# Mutating a nanobody against a carboxypeptidase-like regulatory domain-containing protein

The target is a carboxypeptidase-like regulatory domain-containing protein from Alteromonadales.

Target sequence: MFIKERFIKSIKSIILLGLPLMISACQSDTVETETVCTTSLEPGIIIEIVDKASNDPISCGASVILQDSSYDEVLTHPQDSACSDDMNLSGAYERSGFYNVTVSKEGYEDWYAYDVEIESGTCHVKTISLKASMERK

Starting nanobody, numbered sequentially along its chain: QVQLQESGGGLVQAGGSLRLSCAASAAISRFPAVGWYRQAPGKERAAAAAAASGGITNAADSVKGRFTISRDNAKNTVYLQMNSLKPEDTAVYYCAALDPYSGEYDYWGQGTQVTVSS

A model of the two together, with the target as the first chain:
């Protein structure tokens, strides 16, 4: 009786190791999603950039750096297109993570946000809106 | 002005492969996303594949596993590798780039014809 329990525990341990493989094979029984996802890419972050004192939009000429570990993304206004100061910048398309955000603009102190979490949804990342209220030098 | 120019279209037999190229006049690294759209005869233009600057790609269900989008920043070029082509893939294919300020695909090529014969 005691030997059977020890042997059964050993077999159960071996079976449990084998059972993870069997459970992995049964992963085909996971709940099927009926969600239809679009081919479009969604932004992880949208950033409004304003003057802190006036609340006036100032996005033209601003530069945004999005950093997540070794990943870097730089957002700037394309020089050969029209710019409106009330346009937001968008980035981190379909990329979840924890971002440090830096906004820089001539005449302003750098603005920072740390550990901004971008979460994944079923089809796309869940967009976060940030407001960078920048202080003049 | 950003300019996109597609190449590599043509006639191919069903089951064949084709690679489309899109040369950009500006650094493609400045676009948060690039994509390929297609317009079949009598149909509206629809997304085929897209690539974010962070490396995430997506493709329409009808082409998943057959079409692969890639970016080559050094060559300033976007590619669409099309395998196991079907007659229903017959369309004009357009390269497009997303503007970070609008969040829309504002830059388009003129298109390249792909024809898949049975």
């Amino acid at each position: 009786m005691f030997i059977k329990e020890r042997f059964i525990k050993s077999i159960k341990s071996i079976i449990l190791l084998g059972l993870p493989l069997m459970i992995s094979a049964c992963q085909s029984d996971t709940v099927e999603t009926e969600t239809v996802c679009t081919t479009s890419l969604e932004p992880g972050i949208i950033i409004e950039i304003v003057d802190k004192a006036s609340n006036d939009p100032i996005s033209c000429g601003a530069s945004v750096i999005l950093q997540d570990s070794s990943y870097d993304e730089v957002l700037t206004h394309p020089q050969d297109s029209a710019c409106s100061d009330d346009m937001n910048l968008s980035g981190a398309y379909e990329r979840s993570g924890f971002y440090n955000v830096t906004v820089s603009k001539e005449g302003y102190e750098d603005w920072y946000a740390y550990d901004v979490e971008i979460e994944s949804g079923t089809c796309h990342v869940k967009t976060i809106s940030l407001k960078a209220s920048m202080e003049r030098k | 002005q950003v300019q996109l120019q597609e190449s590599g279209g043509g006639l191919v037999q069903a089951g064949g492969s084709l690679r489309l190229s899109c040369a950009a006049s500006a650094a493609i690294s400045r676009f948060p996303a690039v994509g390929w759209y297609r317009q079949a005869p009598g149909k509206e233009r629809a997304a085929a594949a897209a690539a974010a600057s962070g490396g995430i790609t997506n493709a329409a269900d009808s082409v998943k596993g057959r079409f692969t989008i890639s970016r080559d920043n050094a060559k300033n070029t976007v590619y669409l590798q099309m395998n196991s082509l079907k007659p229903e893939d017959t369309a004009v294919y357009y390269c497009a780039a997303l503007d970070p300020y609008s969040g829309e695909y504002d830059y388009w090529g003129q298109g390249t014809q792909v024809t898949v014969s049975s």

All structures here are computed, and every effect on binding is a prediction that no experiment has tested.

## I56T

Would I56T, in the binder's CDR2, disrupt binding? No, it greatly enhances predicted binding, and this mutant becomes the reference, the design on which further mutations are made and judged.

Isoleucine simply rests against target E94. Threonine keeps that contact and adds a hydrogen bond to the E94 backbone, so a similarly branched side chain with a hydroxyl seems to suit this polar spot. Binder S53 also gains a hydrogen bond to target Y71.

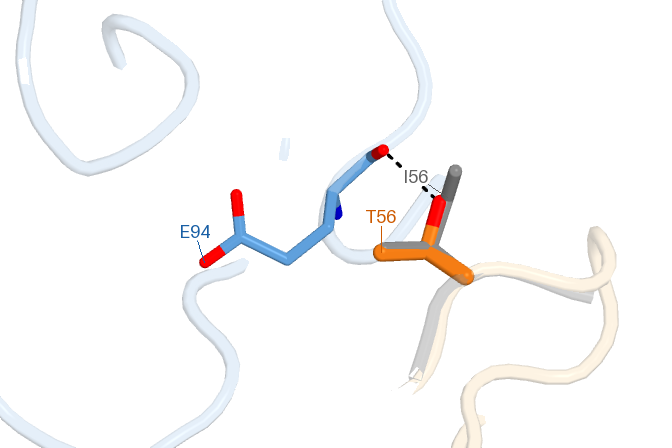
I56T beside target E94, with the old side chain gray, the new one orange and the target blue. Only one of the repeated predictions is pictured each time, with dashes for its possible hydrogen bonds; the text counts only contacts that most of the models share.

## L98M

True or false: L98M, in CDR3, would outperform the reference. False, it is predicted to bind far more weakly.

Both side chains lie against target Y93, but binder S53 switches its hydrogen bond from target Y71 to E73, and binder D99 loses touch with target P78. Leucine's compact, branched shape may seat the binder better than flexible methionine does.

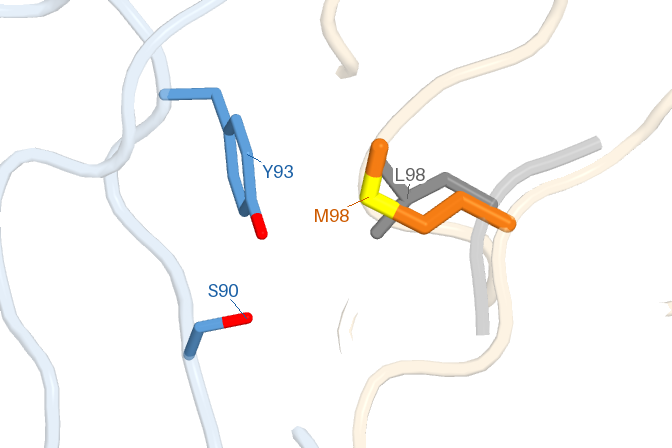
L98M with target S90 and Y93.

## G103R

Which better describes G103R, in CDR3: a stronger binder than the reference, or a weaker one? A much weaker one, by prediction.

Glycine only grazes target S90 and Y93, whereas arginine reaches target I46 and S90. Meanwhile, binder D99 loses a hydrogen bond to target S81. Fitting in a long, charged side chain may disturb the loop more than the new contacts repay.

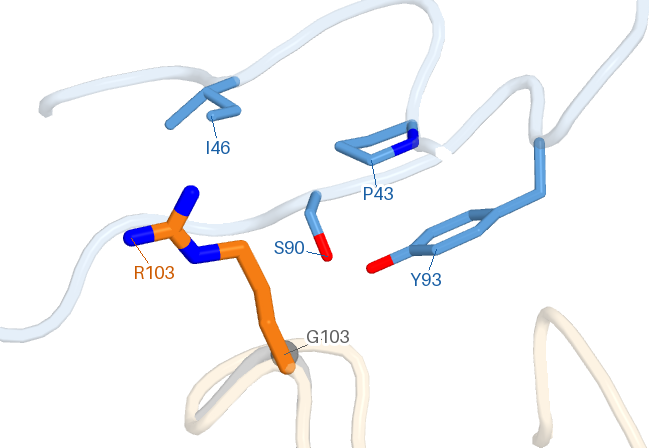
G103R with target P43, I46, S90 and Y93.

## R30M/T56R/Y101Q

Is R30M/T56R/Y101Q, which alters each CDR, worse at binding than the reference? Yes, it is predicted to be far worse.

In the reference, binder R30 hardly meets target H77, T56 bonds to the target E94 backbone, and Y101 nestles among target residues including H77, M87 and L89. The mutant cannot be placed reliably on the target. Losing the threonine's bond or the aromatic ring could matter, but the effects are inseparable.

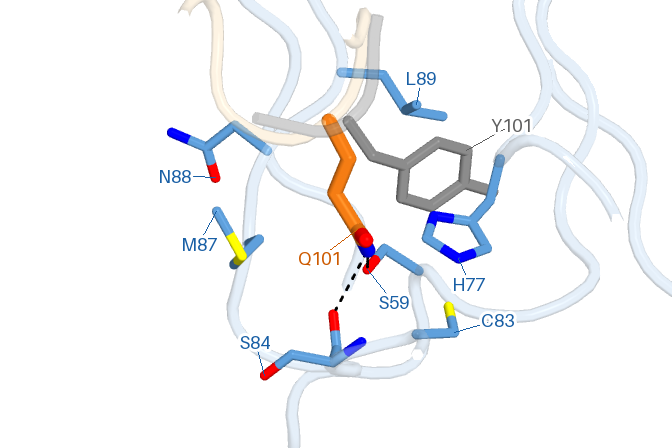
Y101Q with target S59, H77, M87, L89 and nearby residues.

## P32L/A51F/S53T

Would P32L/A51F/S53T, spanning CDR1 and CDR2, disrupt binding? Yes, modelled binding is severely disrupted.

Beforehand, binder P32 sits against target Y93, A51 brushes target L41, and S53 hydrogen-bonds to target Y71. All three replacements are larger, so crowding is plausible, though there is no trustworthy structure of the mutant complex to confirm it.

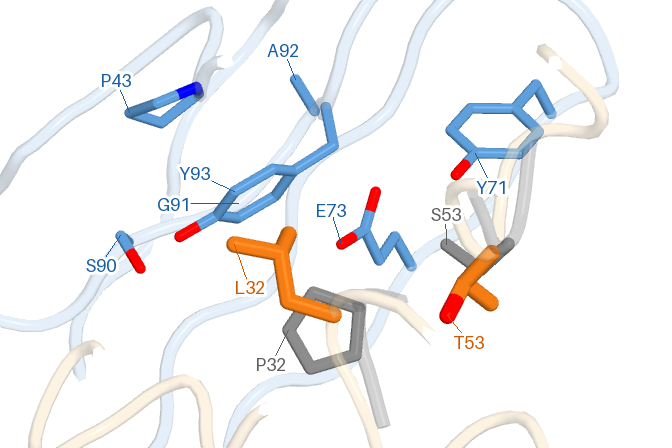
P32L and S53T overlaid on the reference pose, near target Y71, E73 and Y93.

## N58R

True or false: N58R, in CDR2, would outperform the reference. True, it is predicted to bind better, and it becomes the new reference.

Asparagine touches target T39 and hydrogen-bonds to the T38 backbone. Arginine gives up that bond but stretches along target T39 and L41, forming a salt bridge with E94 and a hydrogen bond to the C123 backbone. Its length and positive charge appear well matched to these loops and their acidic side chain.

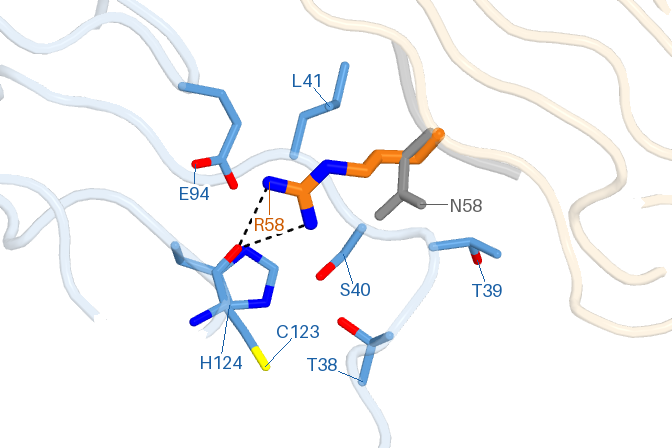
N58R with target T38, T39, L41, E94 and C123.

## A50L/P100S/Y105F

Is A50L/P100S/Y105F, in CDR2 and CDR3, a stronger binder than the reference or a weaker one? Neither; predicted binding is about equal, and the mutations are not kept.

Leucine at binder position 50 adds target T39 to alanine's contact with L41. Serine at 100 preserves proline's hydrogen bonds to target S90 and adds one to the T76 backbone. Binder position 105 loses its faint contact with target L41, and binder Y101 loses a bond to target S59. Gains and losses may cancel.

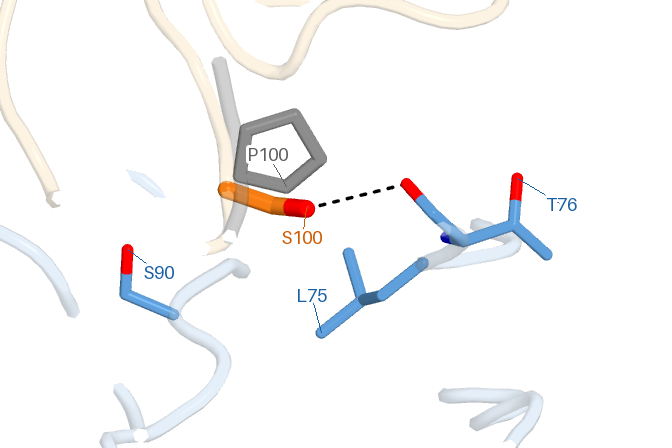
P100S with target L75, T76 and S90.

## A52D/G54D/Y107N

Does A52D/G54D/Y107N, in CDR2 and CDR3, bind worse than the reference? Yes, it is expected to bind far worse.

Binder A52 originally lies against target Y93, while G54 skims target Y71 and R95, and Y107 skims the target loop around D80. No dependable bound arrangement emerges for the mutant. Burying an aspartate against an aromatic ring could be costly, although the other mutations may share the blame.

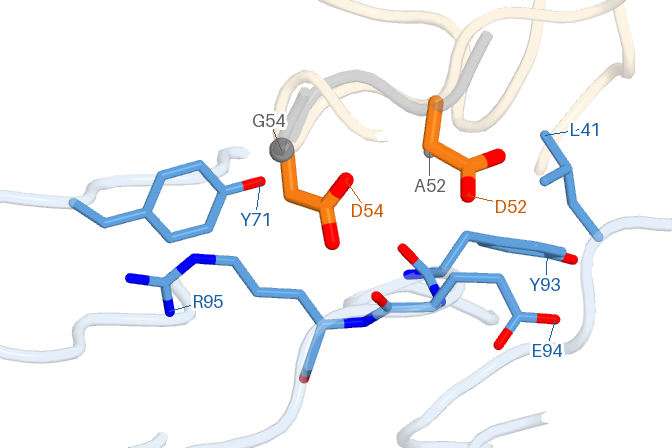
A52D and G54D overlaid on the reference pose, near target Y71, Y93, E94 and R95.

## A51V/R58S/P100L

Would A51V/R58S/P100L, in CDR2 and CDR3, disrupt binding? Yes, predicted binding falls sharply.

The mutant's placement is uncertain, leaving only the old contacts as a guide. Serine cannot reproduce binder R58's salt bridge to target E94, and leucine might unsettle the bonds between the binder's P100 backbone and target S90. Binder A51 has only marginal contact with target L41, so valine's role is unclear.

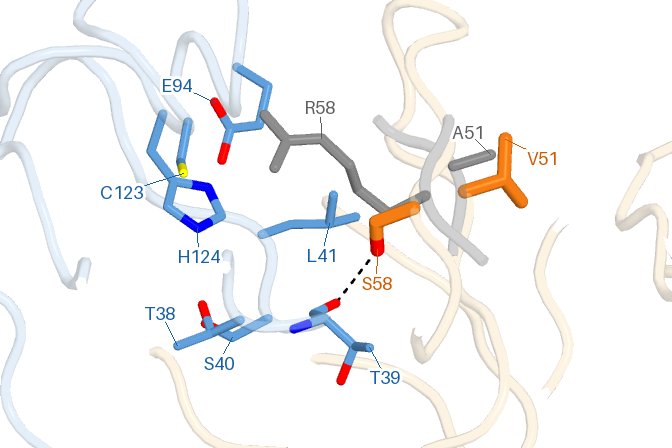
R58S and A51V with target T39, L41, E94 and C123.

## A51L/R58I/D99F

True or false: A51L/R58I/D99F, in the same two loops, would outperform the reference. False, it is predicted to underperform by a wide margin.

Isoleucine at 58 still touches target T39, L41 and E94, but lacks the salt bridge and the bond to C123. Leucine at 51 stays peripheral, while phenylalanine at 99 extends aspartate's contact with target P78 to S81 and M87. The added nonpolar surface apparently fails to make up for lost polar interactions.

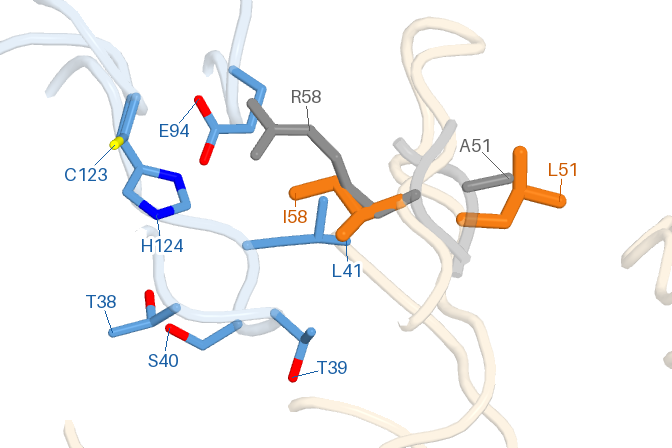
R58I and A51L with target T39, L41, E94 and C123.

## P100F

Which better describes P100F, in CDR3: stronger than the reference, or weaker? Weaker, according to the prediction.

Phenylalanine retains the contact with target L75 and the backbone bonds to S90, and also reaches T76 and L89. However, binder D99 loses target P78, and binder Y101 loses hydrogen bonds to target S59 and S84. The ring probably makes room at its neighbors' expense.

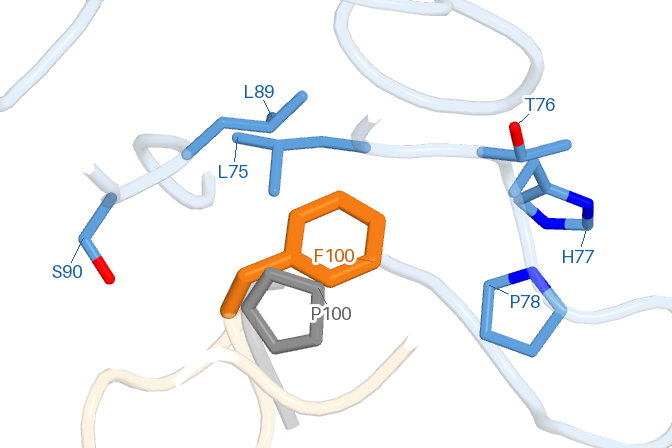
P100F with target L75, T76, P78, L89 and S90.

## P32F/T56H/R58L

Is P32F/T56H/R58L, in CDR1 and CDR2, worse at binding than the reference? Yes, its computed binding is far worse.

It replaces both binder residues that make polar contacts with target E94, along with the proline beside target Y93. Leucine cannot form a salt bridge, and the two rings may fit poorly, but without a reliable model of the complex the cause remains uncertain.

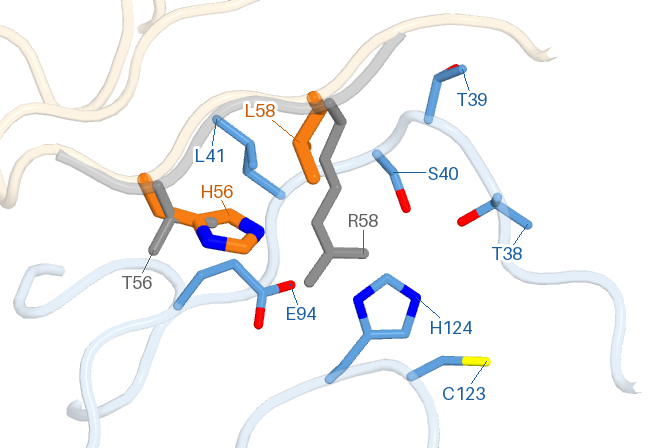
R58L and T56H overlaid on the reference pose, near target T39, L41, E94 and C123.

## A50L/S53L

Would A50L/S53L, both in CDR2, disrupt binding? No, the pair enhances predicted binding and joins the reference.

Binder L50 covers target T39 as well as L41, probably filling space that alanine leaves open. Leucine at 53 trades serine's hydrogen bond to target Y71 for packing against E73. A50L also appears in the earlier mutant that ties, and neither mutation is tested alone, so the credit belongs to the pair.

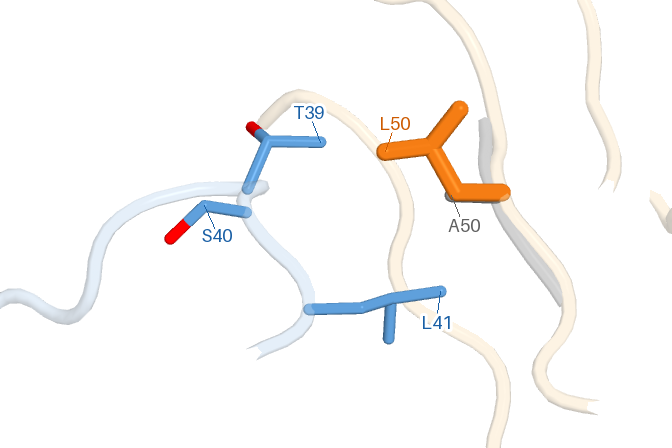
A50L with target T39, S40 and L41.

## L98F/Y107I

True or false: L98F/Y107I, in CDR3, would outperform the reference. False, it is expected to fall far short.

Phenylalanine still meets target Y93, but isoleucine drops tyrosine's contact with target P78, and binder P100 loses its backbone bonds to target S90. Together with L98M, this suggests that touching Y93 is not enough: the shape at position 98 may help position the loop.

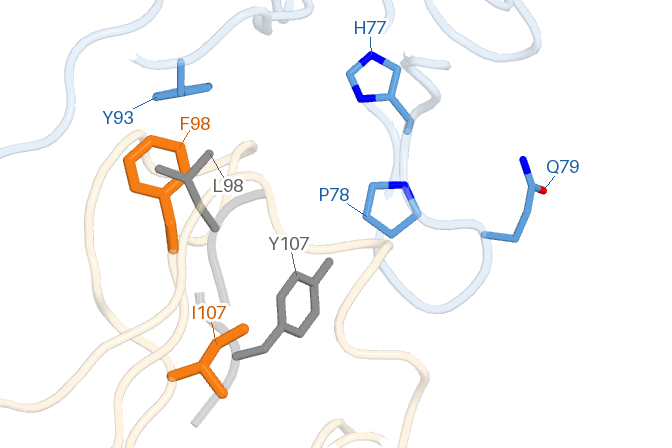
L98F and Y107I with target H77, P78, Q79 and Y93.

## P100L/G103N

Is P100L/G103N, also in CDR3, a stronger binder than the reference or a weaker one? A far weaker one, as modelled.

Leucine touches target L75, T76 and L89 but forfeits proline's contact with P78 and its backbone bonds to S90. Asparagine, like glycine, scarcely reaches target S90 and Y93. The lost backbone pairing is a likely cause, and either mutation could reshape the loop enough to break it.

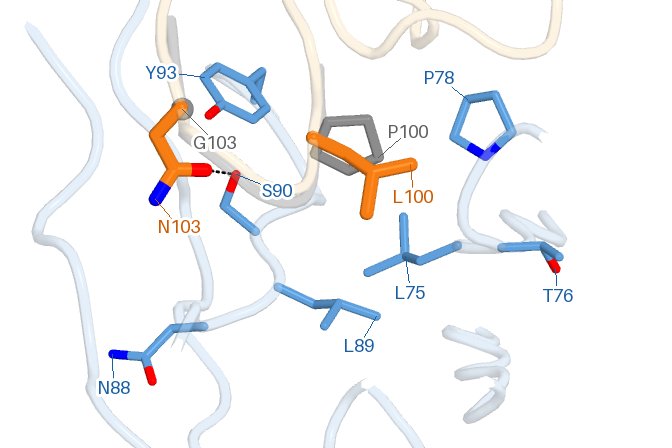
P100L and G103N with target L75, T76, L89, S90 and Y93.

## A33V/D99S

Is A33V/D99S, in CDR1 and CDR3, worse at binding than the reference? No, it is predicted to be roughly equivalent, and the reference stands.

Valine turns alanine's glancing contact with target L41 into packing against L41 and Y93. Serine largely withdraws from aspartate's partner, target P78. A small gain may offset a small loss, or both may matter little.

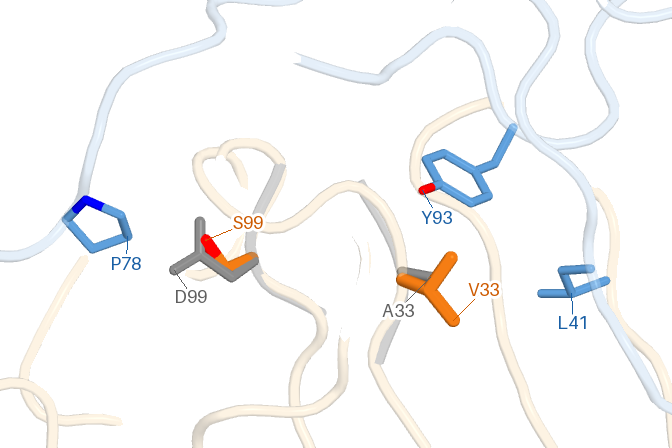
A33V and D99S near target L41, P78 and Y93, with the old binder overlaid on the new pose.

## D99S/Y101S/S102T

Would D99S/Y101S/S102T, all in CDR3, disrupt binding? No, it enhances predicted binding, and all three mutations are kept.

Serine at 101 exchanges tyrosine's broad contacts with target S59, T76, H77, M87 and L89 for a hydrogen bond to H77. Binder position 99 loosens from target P78, and 102 loses its slight touch on target M87, while binder P100 gains target L89. These mostly reduced contacts do not readily explain the improvement.

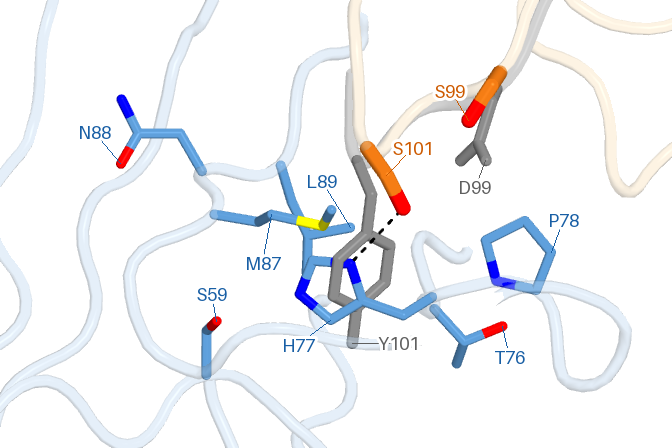
Y101S and D99S with target S59, H77, P78, M87 and L89.

## What this target wants from a binder

The best design carries A50L/S53L/I56T/N58R/D99S/Y101S/S102T and is predicted to bind far better than the starting nanobody.

Its sequence: QVQLQESGGGLVQAGGSLRLSCAASAAISRFPAVGWYRQAPGKERAAAALAALGGTTRAADSVKGRFTISRDNAKNTVYLQMNSLKPEDTAVYYCAALSPSTGEYDYWGQGTQVTVSS

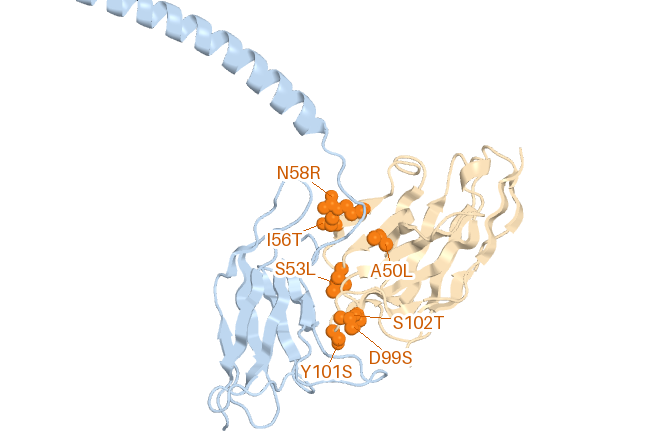
The final complex, with the target pale blue, the binder pale orange and side chains that differ from the start as orange spheres.

In CDR2, the predictions favor a small hydrogen-bonding threonine at 56 and a long, positive arginine at 58, both engaging target E94. Each is supported by a single mutation. Leucines at 50 and 53 are favored as a pair, covering target T39, L41 and E73.

Around target Y93, they favor keeping the compact, nonpolar binder residues P32, A52 and L98, with the clearest evidence for L98. In CDR3, they favor a small residue at 100 whose backbone pairs with target S90, and glycine at 103. Tyrosine at 101 is dispensable, at least when serine replaces it alongside D99S/S102T.

The predictions argue against bulk at binder positions 100 and 103 and against methionine at 98. Less certainly, because these changes only come in combination, they disfavor enlarging A51, placing acids at 52 and 54, or giving up R58's salt bridge. Extra contacts tend not to help when they cost existing polar interactions.